The target is Cas2, a CRISPR-associated protein from Actinomycetota, and the sequence used here may be one domain of it. Cas2 works with Cas1 when bacteria store fragments of foreign DNA as CRISPR memory. Its sequence is: MDLLVAYDVATRDREGERRLAEVAAVCERYGVRVQYSVFECRLTATAAESLVVELEATILPSDDSVLIYRFPGDLRTSRQALGRRRGSGPAGPWIV

The site is a mostly β-strand surface. Greasy and aromatic residues (Leu4, Val34, Val38, Leu67, Tyr69, Phe71) lie among charged ones (Asp8, Glu40, Arg79, Arg86), with loops around Val9 to Thr11, Tyr36 and Leu75 at the edges. The binder is a 63-residue minibinder, and each round tries mutations on the working design, meaning the best so far. These structures and binding verdicts are all computed; none is measured. The first working design is: MNWTEEMIKNFSKEDRKDGIFIIEDIFNFLEGSEQGENFEKEKGGEFYLSLKKQYEELKKRLQ

Predicted complex (target, then binder):
């Protein structure tokens, strides 16, 4: 299965910078970086679960966020979010 | 961009609204991130430009 992984790690202090480096290192073991905080991964279902477990163990759920899309699949089951809820924040060009 | 664009394209064959939703969700996530300053610098990059082009094409087809 193919995964798109995007992350947003709070880097307001040294511990946050450490977590960002660790999240990036985890993602690099599983896939290829396509943007600063975006990776594309081609994994078995077992390896995809291992990736999710490692990301959960690395992020701070109150502060950090991960967005995951699994392909192929239907929209209801393809999207997985970890950590701090990300949604409609302050206005950006894509929110209107 | 490698295969994300292809995967979204295949998704959109069944329902074009799903492809639009995924792209908007990705961009909203990246735009609001603390790493967003790097995203602004990379708006000229291949990943962003390819998804933006695909987004515009999907929106045209819904009309």
């Amino acid at each position: 299965m193919d995964l798109l992984v995007a992350y947003d790690v709070a880097t307001r202090d040294r511990e946050g910078e450490r977590r960002l480096a660790e999240v990036a290192a985890v993602c690099e073991r599983y896939g290829v970086r396509v943007q600063y905080s975006v990776f594309e991964c081609r994994l078995t279902a077992t390896a995809a679960e291992s990736l999710v477990v490692e990301l959960e163990a690395t992020i701070l759920p109150s502060d950090d966020s991960v967005l995951i899309y699994r392909f192929p699949g239907d929209l209801r089951t393809s999207r997985q979010a970890l950590g701090r809820r990300r949604g409609s924040g302050p206005a950006g060009p894509w929110i209107v | 961009m490698n295969w994300t664009e292809e995967m979204i394209k295949n998704f959109s064959k069944e329902d074009r609204k799903d492809g639009i939703f995924i792209i908007e969700d990705i961009f909203n996530f990246l735009e609001g991130s603390e790493q967003g300053e790097n995203f602004e610098k990379e708006k000229g990059g291949e990943f962003y430009l390819s998804l933006k082009k695909q987004y515009e094409e999907l929106k045209k087809r819904l009309q």

In round 1, is the D25I variant worth pursuing for binding?

Result: No, it is predicted to bind much worse, so the working design stays as it is. Asp25, on the binder's second helix, hydrogen-bonds to target Tyr69 and forms a salt bridge with target Arg79. With Ile25 the model no longer settles on a docked arrangement. A likely reason is that isoleucine has no charge to offer the arginine.

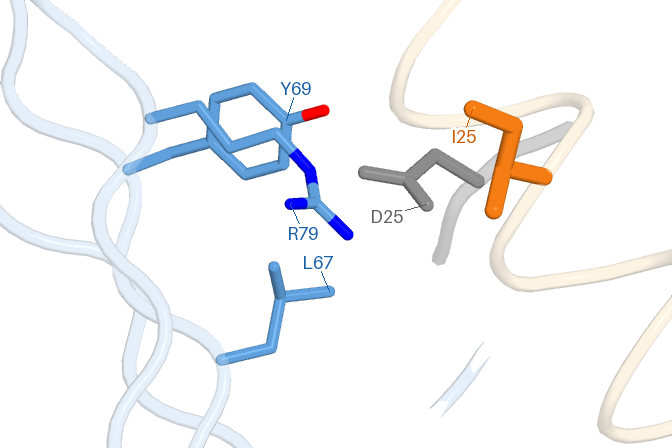
Close-up of D25I laid onto the earlier design's pose, with the old side chain gray, the new one orange and target residues Leu67, Tyr69 and Arg79 blue. The close-ups each come from a single predicted structure, whose polar contacts are dashed; the text counts only contacts that most of the models share.

Round 2 combines N2D, F11Y, F29R and K52I. How would you categorise the set: affinity-enhancing, affinity-reducing or affinity-neutral?

Result: Affinity-reducing, by a large predicted margin; none of the four is kept. Binder Phe29 lies on target Ala6, Tyr7, Asp8, Ser65, Val66, Leu67 and Arg86, and Phe11 covers the Phe71 to Leu75 stretch and Ser78. Asn2 only grazes Glu40, and Lys52 has no lasting contact. The docking becomes uncertain, so no new contacts can be read. Placing a charged arginine where a large aromatic ring sat may contribute, but the four changes cannot be separated.

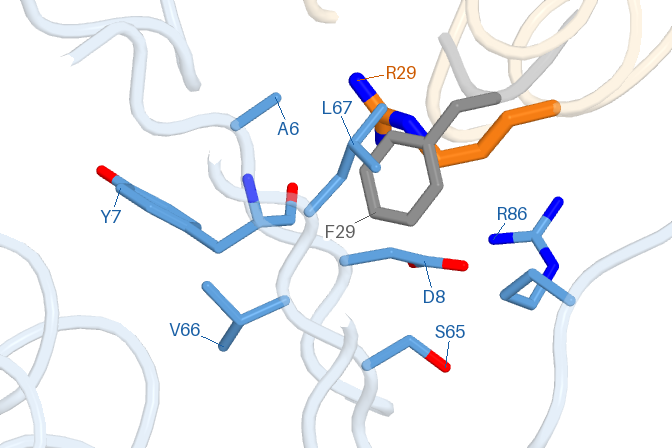
Close-up of F29R laid onto the earlier design's pose, with target residues Ala6, Tyr7, Asp8, Ser65, Val66, Leu67 and Arg86.

In round 3, is complex formation with the target favoured or disfavoured by Y48L plus K52D?

Result: Strongly disfavoured, according to the prediction, and the working design is unchanged. Both residues are on the binder's third helix. Tyr48 makes only slight contact with target Gln35, and Lys52 makes none that lasts, yet the variant loses its reliable pose. The contacts do not explain so large a drop.

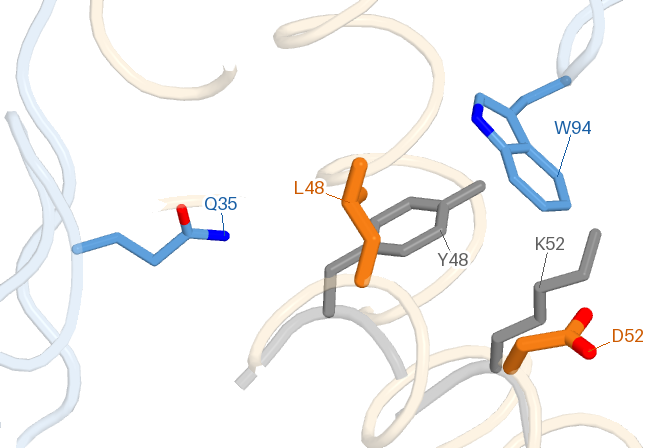
Close-up of Y48L and K52D laid onto the earlier design's pose, with target residues Gln35 and Trp94.

Round 4: thinking about I26R, F27W, L30F and F39L together for the binder. Worth it?

Result: Probably not; binding is predicted to fall sharply, and the set is dropped. On the second helix, Ile26 touches target Leu4 and Leu30 touches target Val38, while Phe27 and Phe39 have no steady partner. The variant has no dependable pose. Arginine at 26 would bring charge to a greasy patch, which may hurt, though the other three mutations could matter as much.

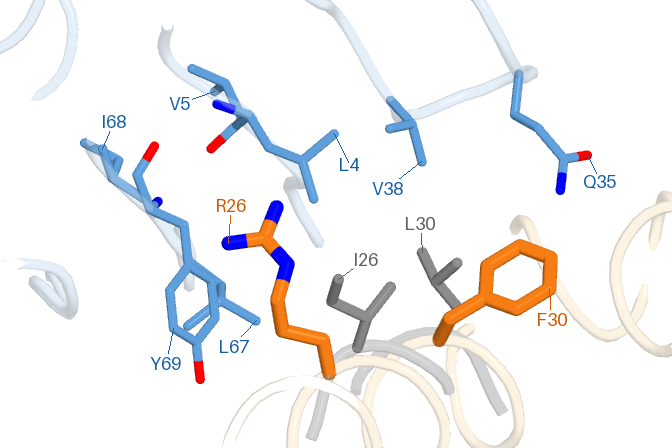
Close-up of I26R and L30F laid onto the earlier design's pose, with target residues including Leu4, Val38, Leu67 and Tyr69.

In round 5, is the D15E variant worth pursuing for binding?

Result: Yes, it is predicted to bind better, and Glu15 joins the working design. Neither the old aspartate nor the new glutamate, on the second helix, reaches the target. Instead the whole pose shifts: Met1 gains a backbone hydrogen bond to target Glu40 and contact with Phe71, and binder Glu34 gains a hydrogen bond to Thr11. Trp3 and Thr4 give up some contacts in exchange. How a change away from the interface causes this is not clear from the contacts.

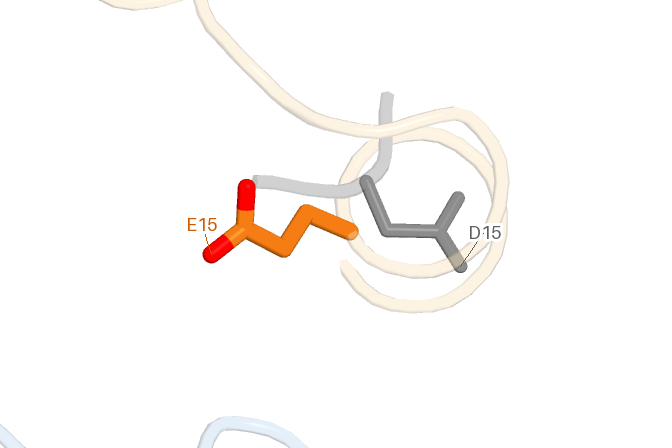
Close-up of D15E, with no target residue close enough to be drawn.

How would you categorise round 6's E42Q: affinity-enhancing, affinity-reducing or affinity-neutral?

Result: Affinity-neutral, as predicted, so Glu42 stays for now. This loop residue lies against target Gln35 either way, and the glutamine adds a side-chain hydrogen bond to the backbone of Tyr36. Glutamine is close to glutamate in size but uncharged, so the charge seems to matter little here.

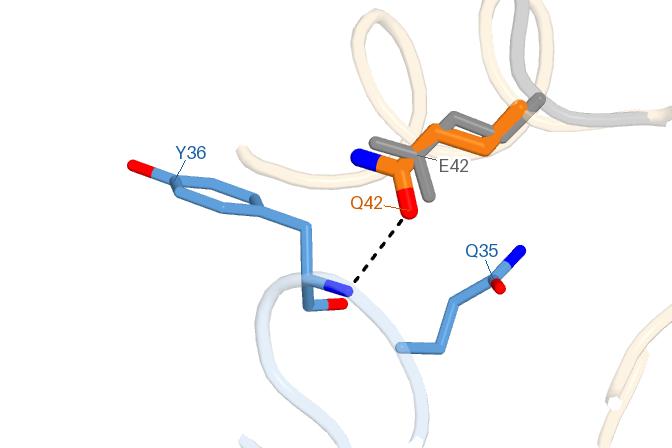
Close-up of E42Q, with target residues Gln35 and Tyr36.

In round 7, is complex formation favoured or disfavoured by M1I, D25E, E42N and F47L together?

Result: Strongly disfavoured in the prediction; nothing is carried forward. Glu25 keeps the hydrogen bond to Tyr69 and the salt bridge with Arg79, and also touches Leu67. Ile1 keeps Phe71 but loses the backbone hydrogen bond to Glu40, and Asn42 has only a light touch on Gln35 and Tyr36. On the third helix, Leu47 still meets Gln35 and Val38 but no longer Leu4 or Val34. Leucine is smaller than phenylalanine and may cover less, though the set cannot show which change counts.

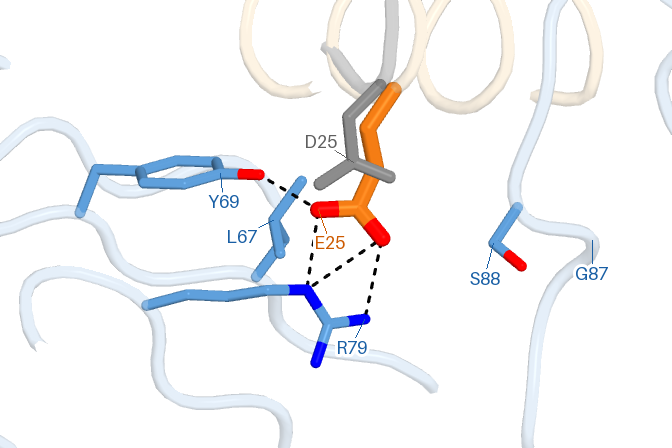
Close-up of D25E, with target residues Leu67, Tyr69, Arg79, Gly87 and Ser88.

Round 8: thinking about F27Q, S33D, E34Q and F47L for the binder. Worth it?

Result: Probably not; a large fall in binding is predicted, and the working design stands. Phe27 now rests on target Trp94, Ser33 on Asp8, and Phe47 on Leu4, Val34, Gln35 and Val38, while Glu34 hydrogen-bonds around Asp8 and Thr11. All of this becomes unreadable as the pose loses its certainty. Aspartate at 33 would set two negative charges near each other, a possible but unisolated cause.

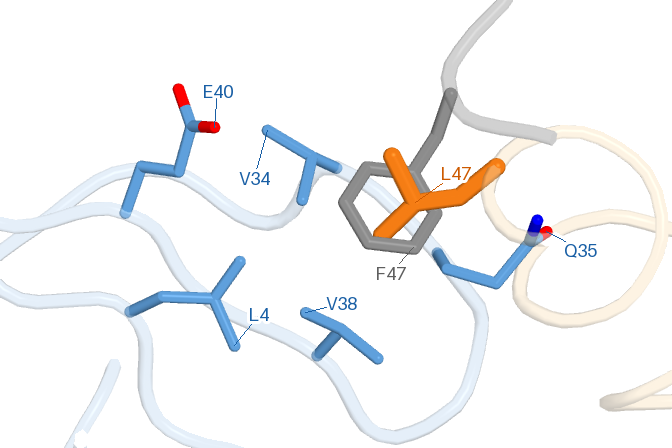
Close-up of F47L laid onto the earlier design's pose, with target residues Leu4, Val34, Gln35, Val38 and Glu40.

In round 9, is the I22R plus E42K variant worth pursuing for binding?

Result: Not for binding; the prediction is essentially unchanged, and neither mutation is kept. Arg22, on the second helix, holds Ile22's contacts with target Tyr69, Phe71 and Leu75, and adds hydrogen bonds to the backbone of Arg70 and Gly73 and to Ser78. Lys42 has a weaker hold on Gln35 than Glu42 had. The new polar contacts may simply be offset by costs elsewhere.

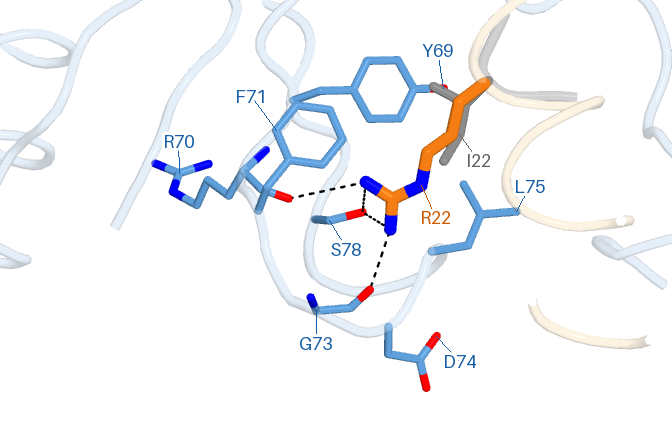
Close-up of I22R, with target residues including Tyr69, Arg70, Phe71, Gly73, Leu75 and Ser78.

Round 10 brings N2I, D18Q, E42Q and G45N. How would you categorise the set: affinity-enhancing, affinity-reducing or affinity-neutral?

Result: Affinity-enhancing, by prediction, and all four enter the working design. Ile2 now meets target Phe71, where Asn2 had no steady contact. Gln18 keeps Leu75 and adds Arg76, Gln42 keeps Gln35, and Asn45 gains a hydrogen bond to Gln35. Phe11 and Glu15 also reach Leu75, while Met1 loses its contacts with Glu40 and Phe71. A greasy residue at 2 suits an aromatic neighbour, but the gain belongs to the set.

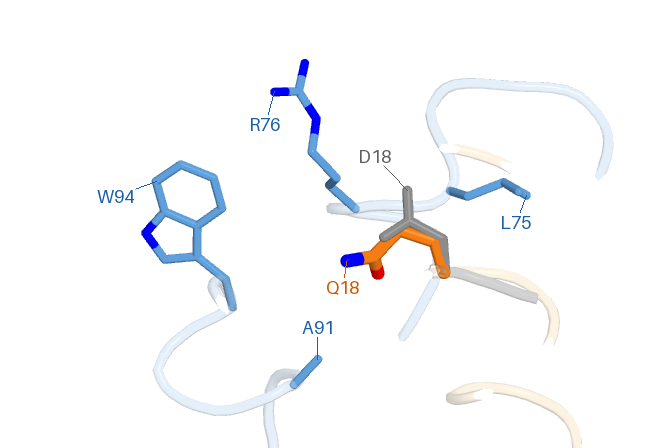
Close-up of D18Q, with target residues Leu75, Arg76, Ala91 and Trp94.

In round 11, is complex formation favoured or disfavoured by L30D plus F47L?

Result: Strongly disfavoured, the model predicts, so Leu30 and Phe47 remain. Leu30 sits against target Val38, and Phe47 against Leu4, Val34 and Val38. The variant has no trustworthy pose to compare. A charged aspartate is a poor match for a greasy valine, which may explain part of the loss.

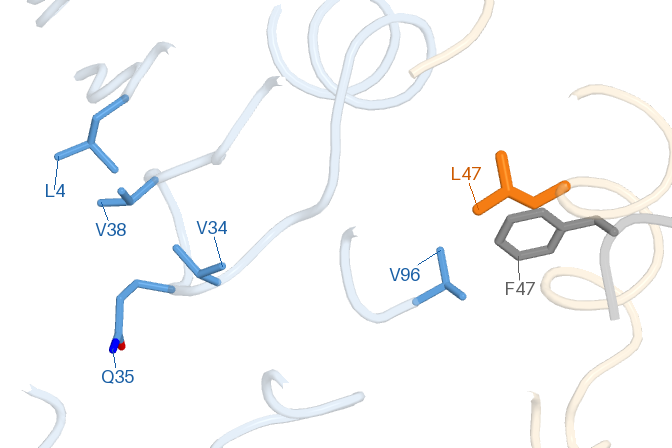
Close-up of F47L, with target residues Leu4, Val34, Gln35, Val38 and Val96.

Round 12: thinking about G19Y and Q35F for the binder. Worth it?

Result: Probably not; binding is predicted to fall a long way, and both are left out. Tyr19 gains contact with target Phe71. In the loop, however, Gln35 had touched Asp8, Leu20, Tyr36 and Ser37 and hydrogen-bonded to Val9's backbone; Phe35 turns to Val9, Ala10 and Arg12 instead. The pose shifts, and Trp3, Phe11 and Glu15 lose Leu75. Phenylalanine's side chain cannot replace the lost hydrogen bond, a plausible cost, but Tyr19 may share the blame.

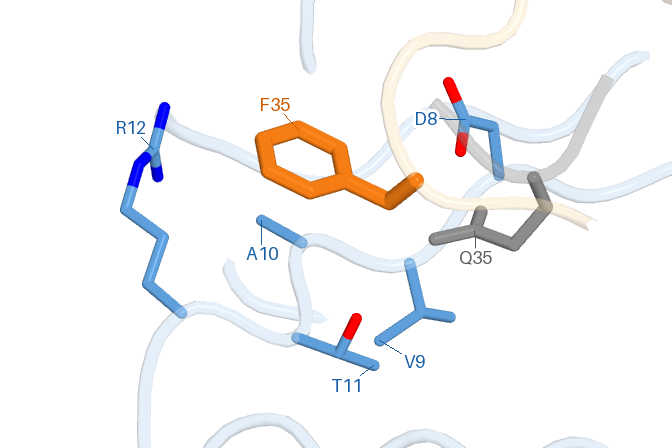
Close-up of Q35F, the old binder laid onto the new pose, with target residues Asp8, Val9, Ala10, Thr11 and Arg12.

In round 13, is the W3F plus N28D variant worth pursuing for binding?

Result: Yes, it is predicted to bind better, and both mutations are carried forward. Phe3 keeps Trp3's contact with target Phe71 but gives up Leu75. Asp28, on the second helix, comes just within reach of Arg86, where Asn28 had no steady contact, and Met1 regains its backbone hydrogen bond to Glu40. Opposite charges at 28 and Arg86 may help a little, though the pair is not separated.

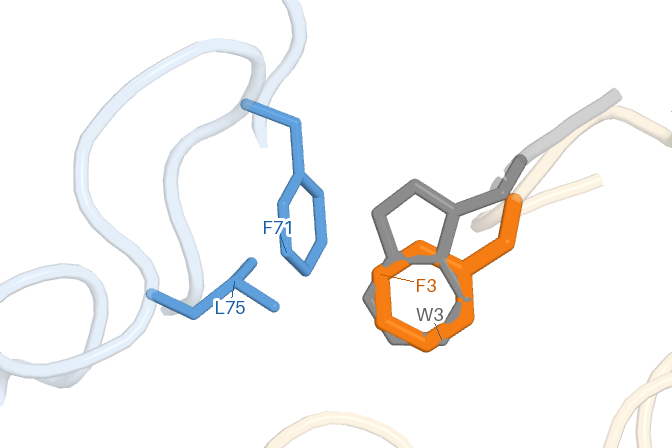
Close-up of W3F, with target residues Phe71 and Leu75.

How would you categorise round 14's F3N, F21M, G32E and S33E: affinity-enhancing, affinity-reducing or affinity-neutral?

Result: Affinity-reducing, with a large predicted drop; the working design is untouched. Phe3 meets target Phe71, Phe21 meets Trp94, Gly32 makes a backbone hydrogen bond to Arg86, and Ser33 rests by Asp8. The variant's docking is too uncertain to compare. Glutamate at 33 would put like charges close together at Asp8, one possible cause among four changes.

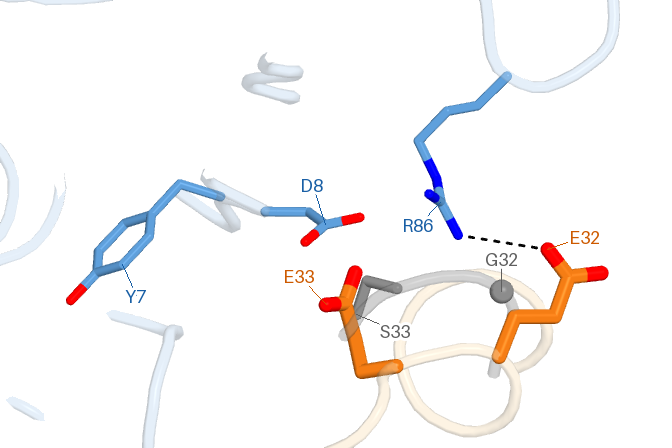
Close-up of S33E and G32E, with target residues Tyr7, Asp8 and Arg86.

In round 15, is complex formation favoured or disfavoured by E15G, Q18K, Q35S and F39W?

Result: Strongly disfavoured, on the model's prediction, and none is adopted. Gly15 loses target Leu75; Lys18 keeps Leu75 but loses Arg76 and Trp94. Ser35 has only a faint contact with Asp8 and no hydrogen bond to Val9, while Trp39 still meets Gln35 without the former backbone hydrogen bond. Serine is shorter than glutamine, which may be why it reaches so little, but four changes share the result.

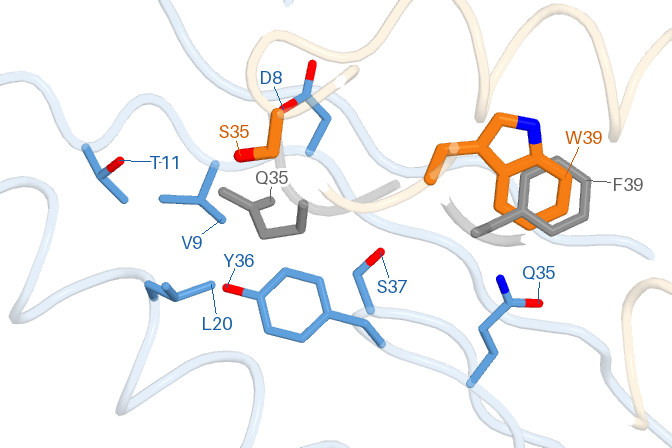
Close-up of Q35S and F39W, with target residues including Asp8, Val9, Leu20, Gln35 and Tyr36.

Round 16: thinking about R16L for the binder. Worth it?

Result: Not for binding; no real change is predicted, so Arg16 stays. Neither side chain contacts the target from this second-helix position. Backbone hydrogen bonds from Gly32 to Arg86 and from Phe39 to Gln35 disappear, and Asn45 gains contact with Gln35. Being away from the target probably makes position 16 tolerant.

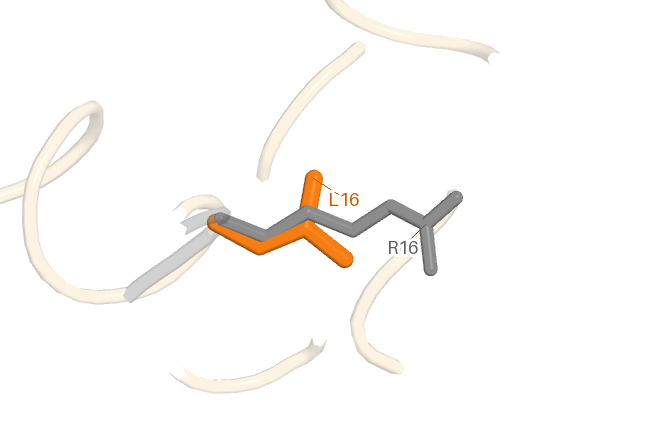
Close-up of R16L, with no target residue close enough to be drawn.

In round 17, is the D25E, Q35L, E40K and F47L variant worth pursuing for binding?

Result: No, it is predicted to bind much worse, and the working design holds. Asp25 pairs with target Tyr69 and Arg79, Gln35 hydrogen-bonds to Val9's backbone, and Phe47 covers Leu4, Val34 and Val38; binder Glu40 has no steady contact. No reliable pose survives the changes. Leucine at 35 cannot hydrogen-bond through its side chain, which may add to the loss, but nothing here is isolated.

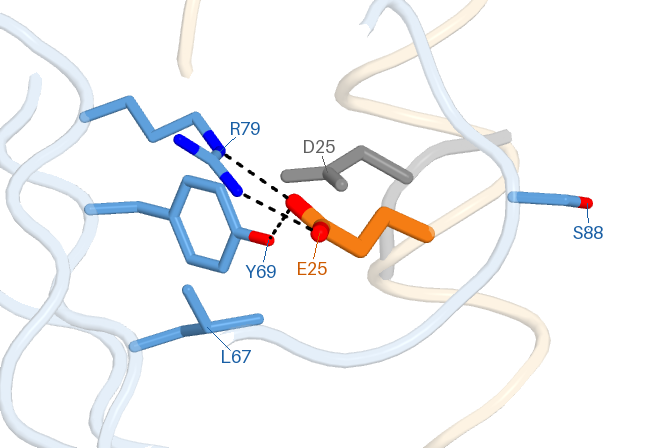
Close-up of D25E, with target residues Leu67, Tyr69, Arg79 and Ser88.

How would you categorise round 18's G19L: affinity-enhancing, affinity-reducing or affinity-neutral?

Result: Affinity-reducing, and the predicted loss is large; Gly19 is retained. On the second helix, both glycine and leucine make only marginal contact with target Leu75. Met1's backbone hydrogen bond to Glu40 and Phe39's to Gln35 vanish. These small differences do not account for such a big fall.

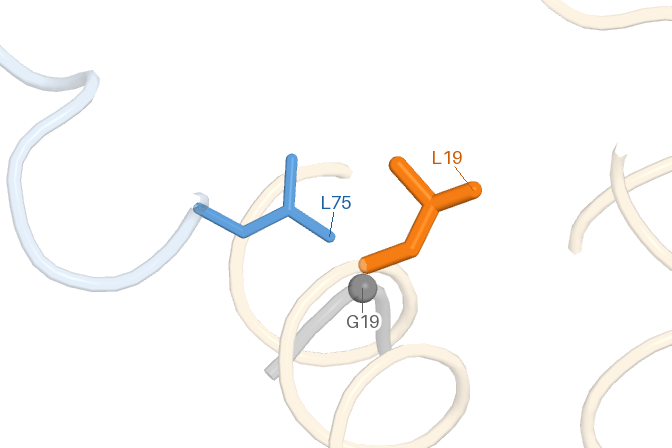
Close-up of G19L, with target residue Leu75.

In round 19, is complex formation favoured or disfavoured by E15L, D25N, L30F and Q42K?

Result: Strongly disfavoured, again as a prediction, and all four are set aside. Glu15 touches target Leu75, Asp25 holds Tyr69 and Arg79, Leu30 meets Val38, and Gln42 hydrogen-bonds to Tyr36's backbone. The variant's pose cannot be relied on. Asparagine carries no charge, so it cannot keep the salt bridge with Arg79, a likely but unproven contributor.

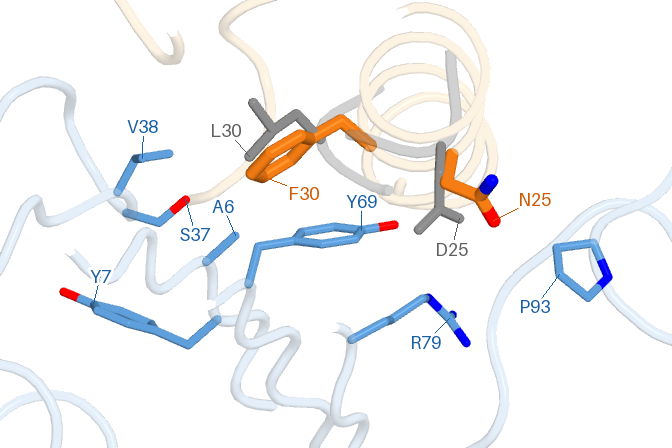
Close-up of D25N and L30F, with target residues including Ala6, Val38, Tyr69 and Arg79.

The best design overall is the one from round 13. It carries N2I, W3F, D15E, D18Q, N28D, E42Q and G45N, and is predicted to bind far better than the start: MIFTEEMIKNFSKEERKQGIFIIEDIFDFLEGSEQGENFEKQKGNEFYLSLKKQYEELKKRLQ

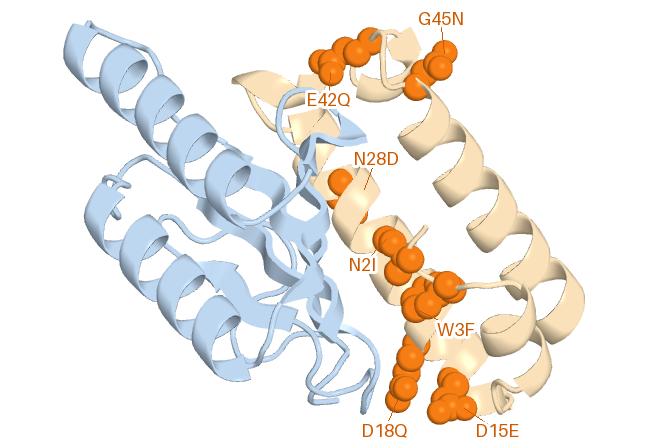
The whole final complex, with the target pale blue, the binder pale orange and the side chains that differ from the start shown as orange spheres.

What does this target want from a binder? The predictions favor an acid at 25, facing Tyr69 and Arg79. Aspartate is the safe choice: isoleucine fails there alone, while glutamate keeps the contacts but appears only in losing sets. They also favor greasy residues over the target's greasy strands: Phe29 across Ala6 to Asp8 and Leu67, Ile26 and Phe47 by Leu4, Leu30 by Val38, and Ile2 and Phe3 by Phe71. Every replacement tried at 26, 29, 30 and 47 sits in a losing set, so the caution is reasonable but the individual blame is unproven.

At the loop edge, Gln35 looks worth keeping for its hydrogen bond to Val9's backbone; phenylalanine, serine and leucine all appear in sets that lose. A small, uncharged Ser33 beside Asp8 also seems wise, since both acids tried there come in losing sets. Gly19 is best left alone, as leucine by itself is costly for reasons the contacts do not show. Positions 16 and 42 look more forgiving, with R16L and E42Q each neutral alone. Finally, D15E helps without touching the target at first, a reminder that residues outside the interface can still matter.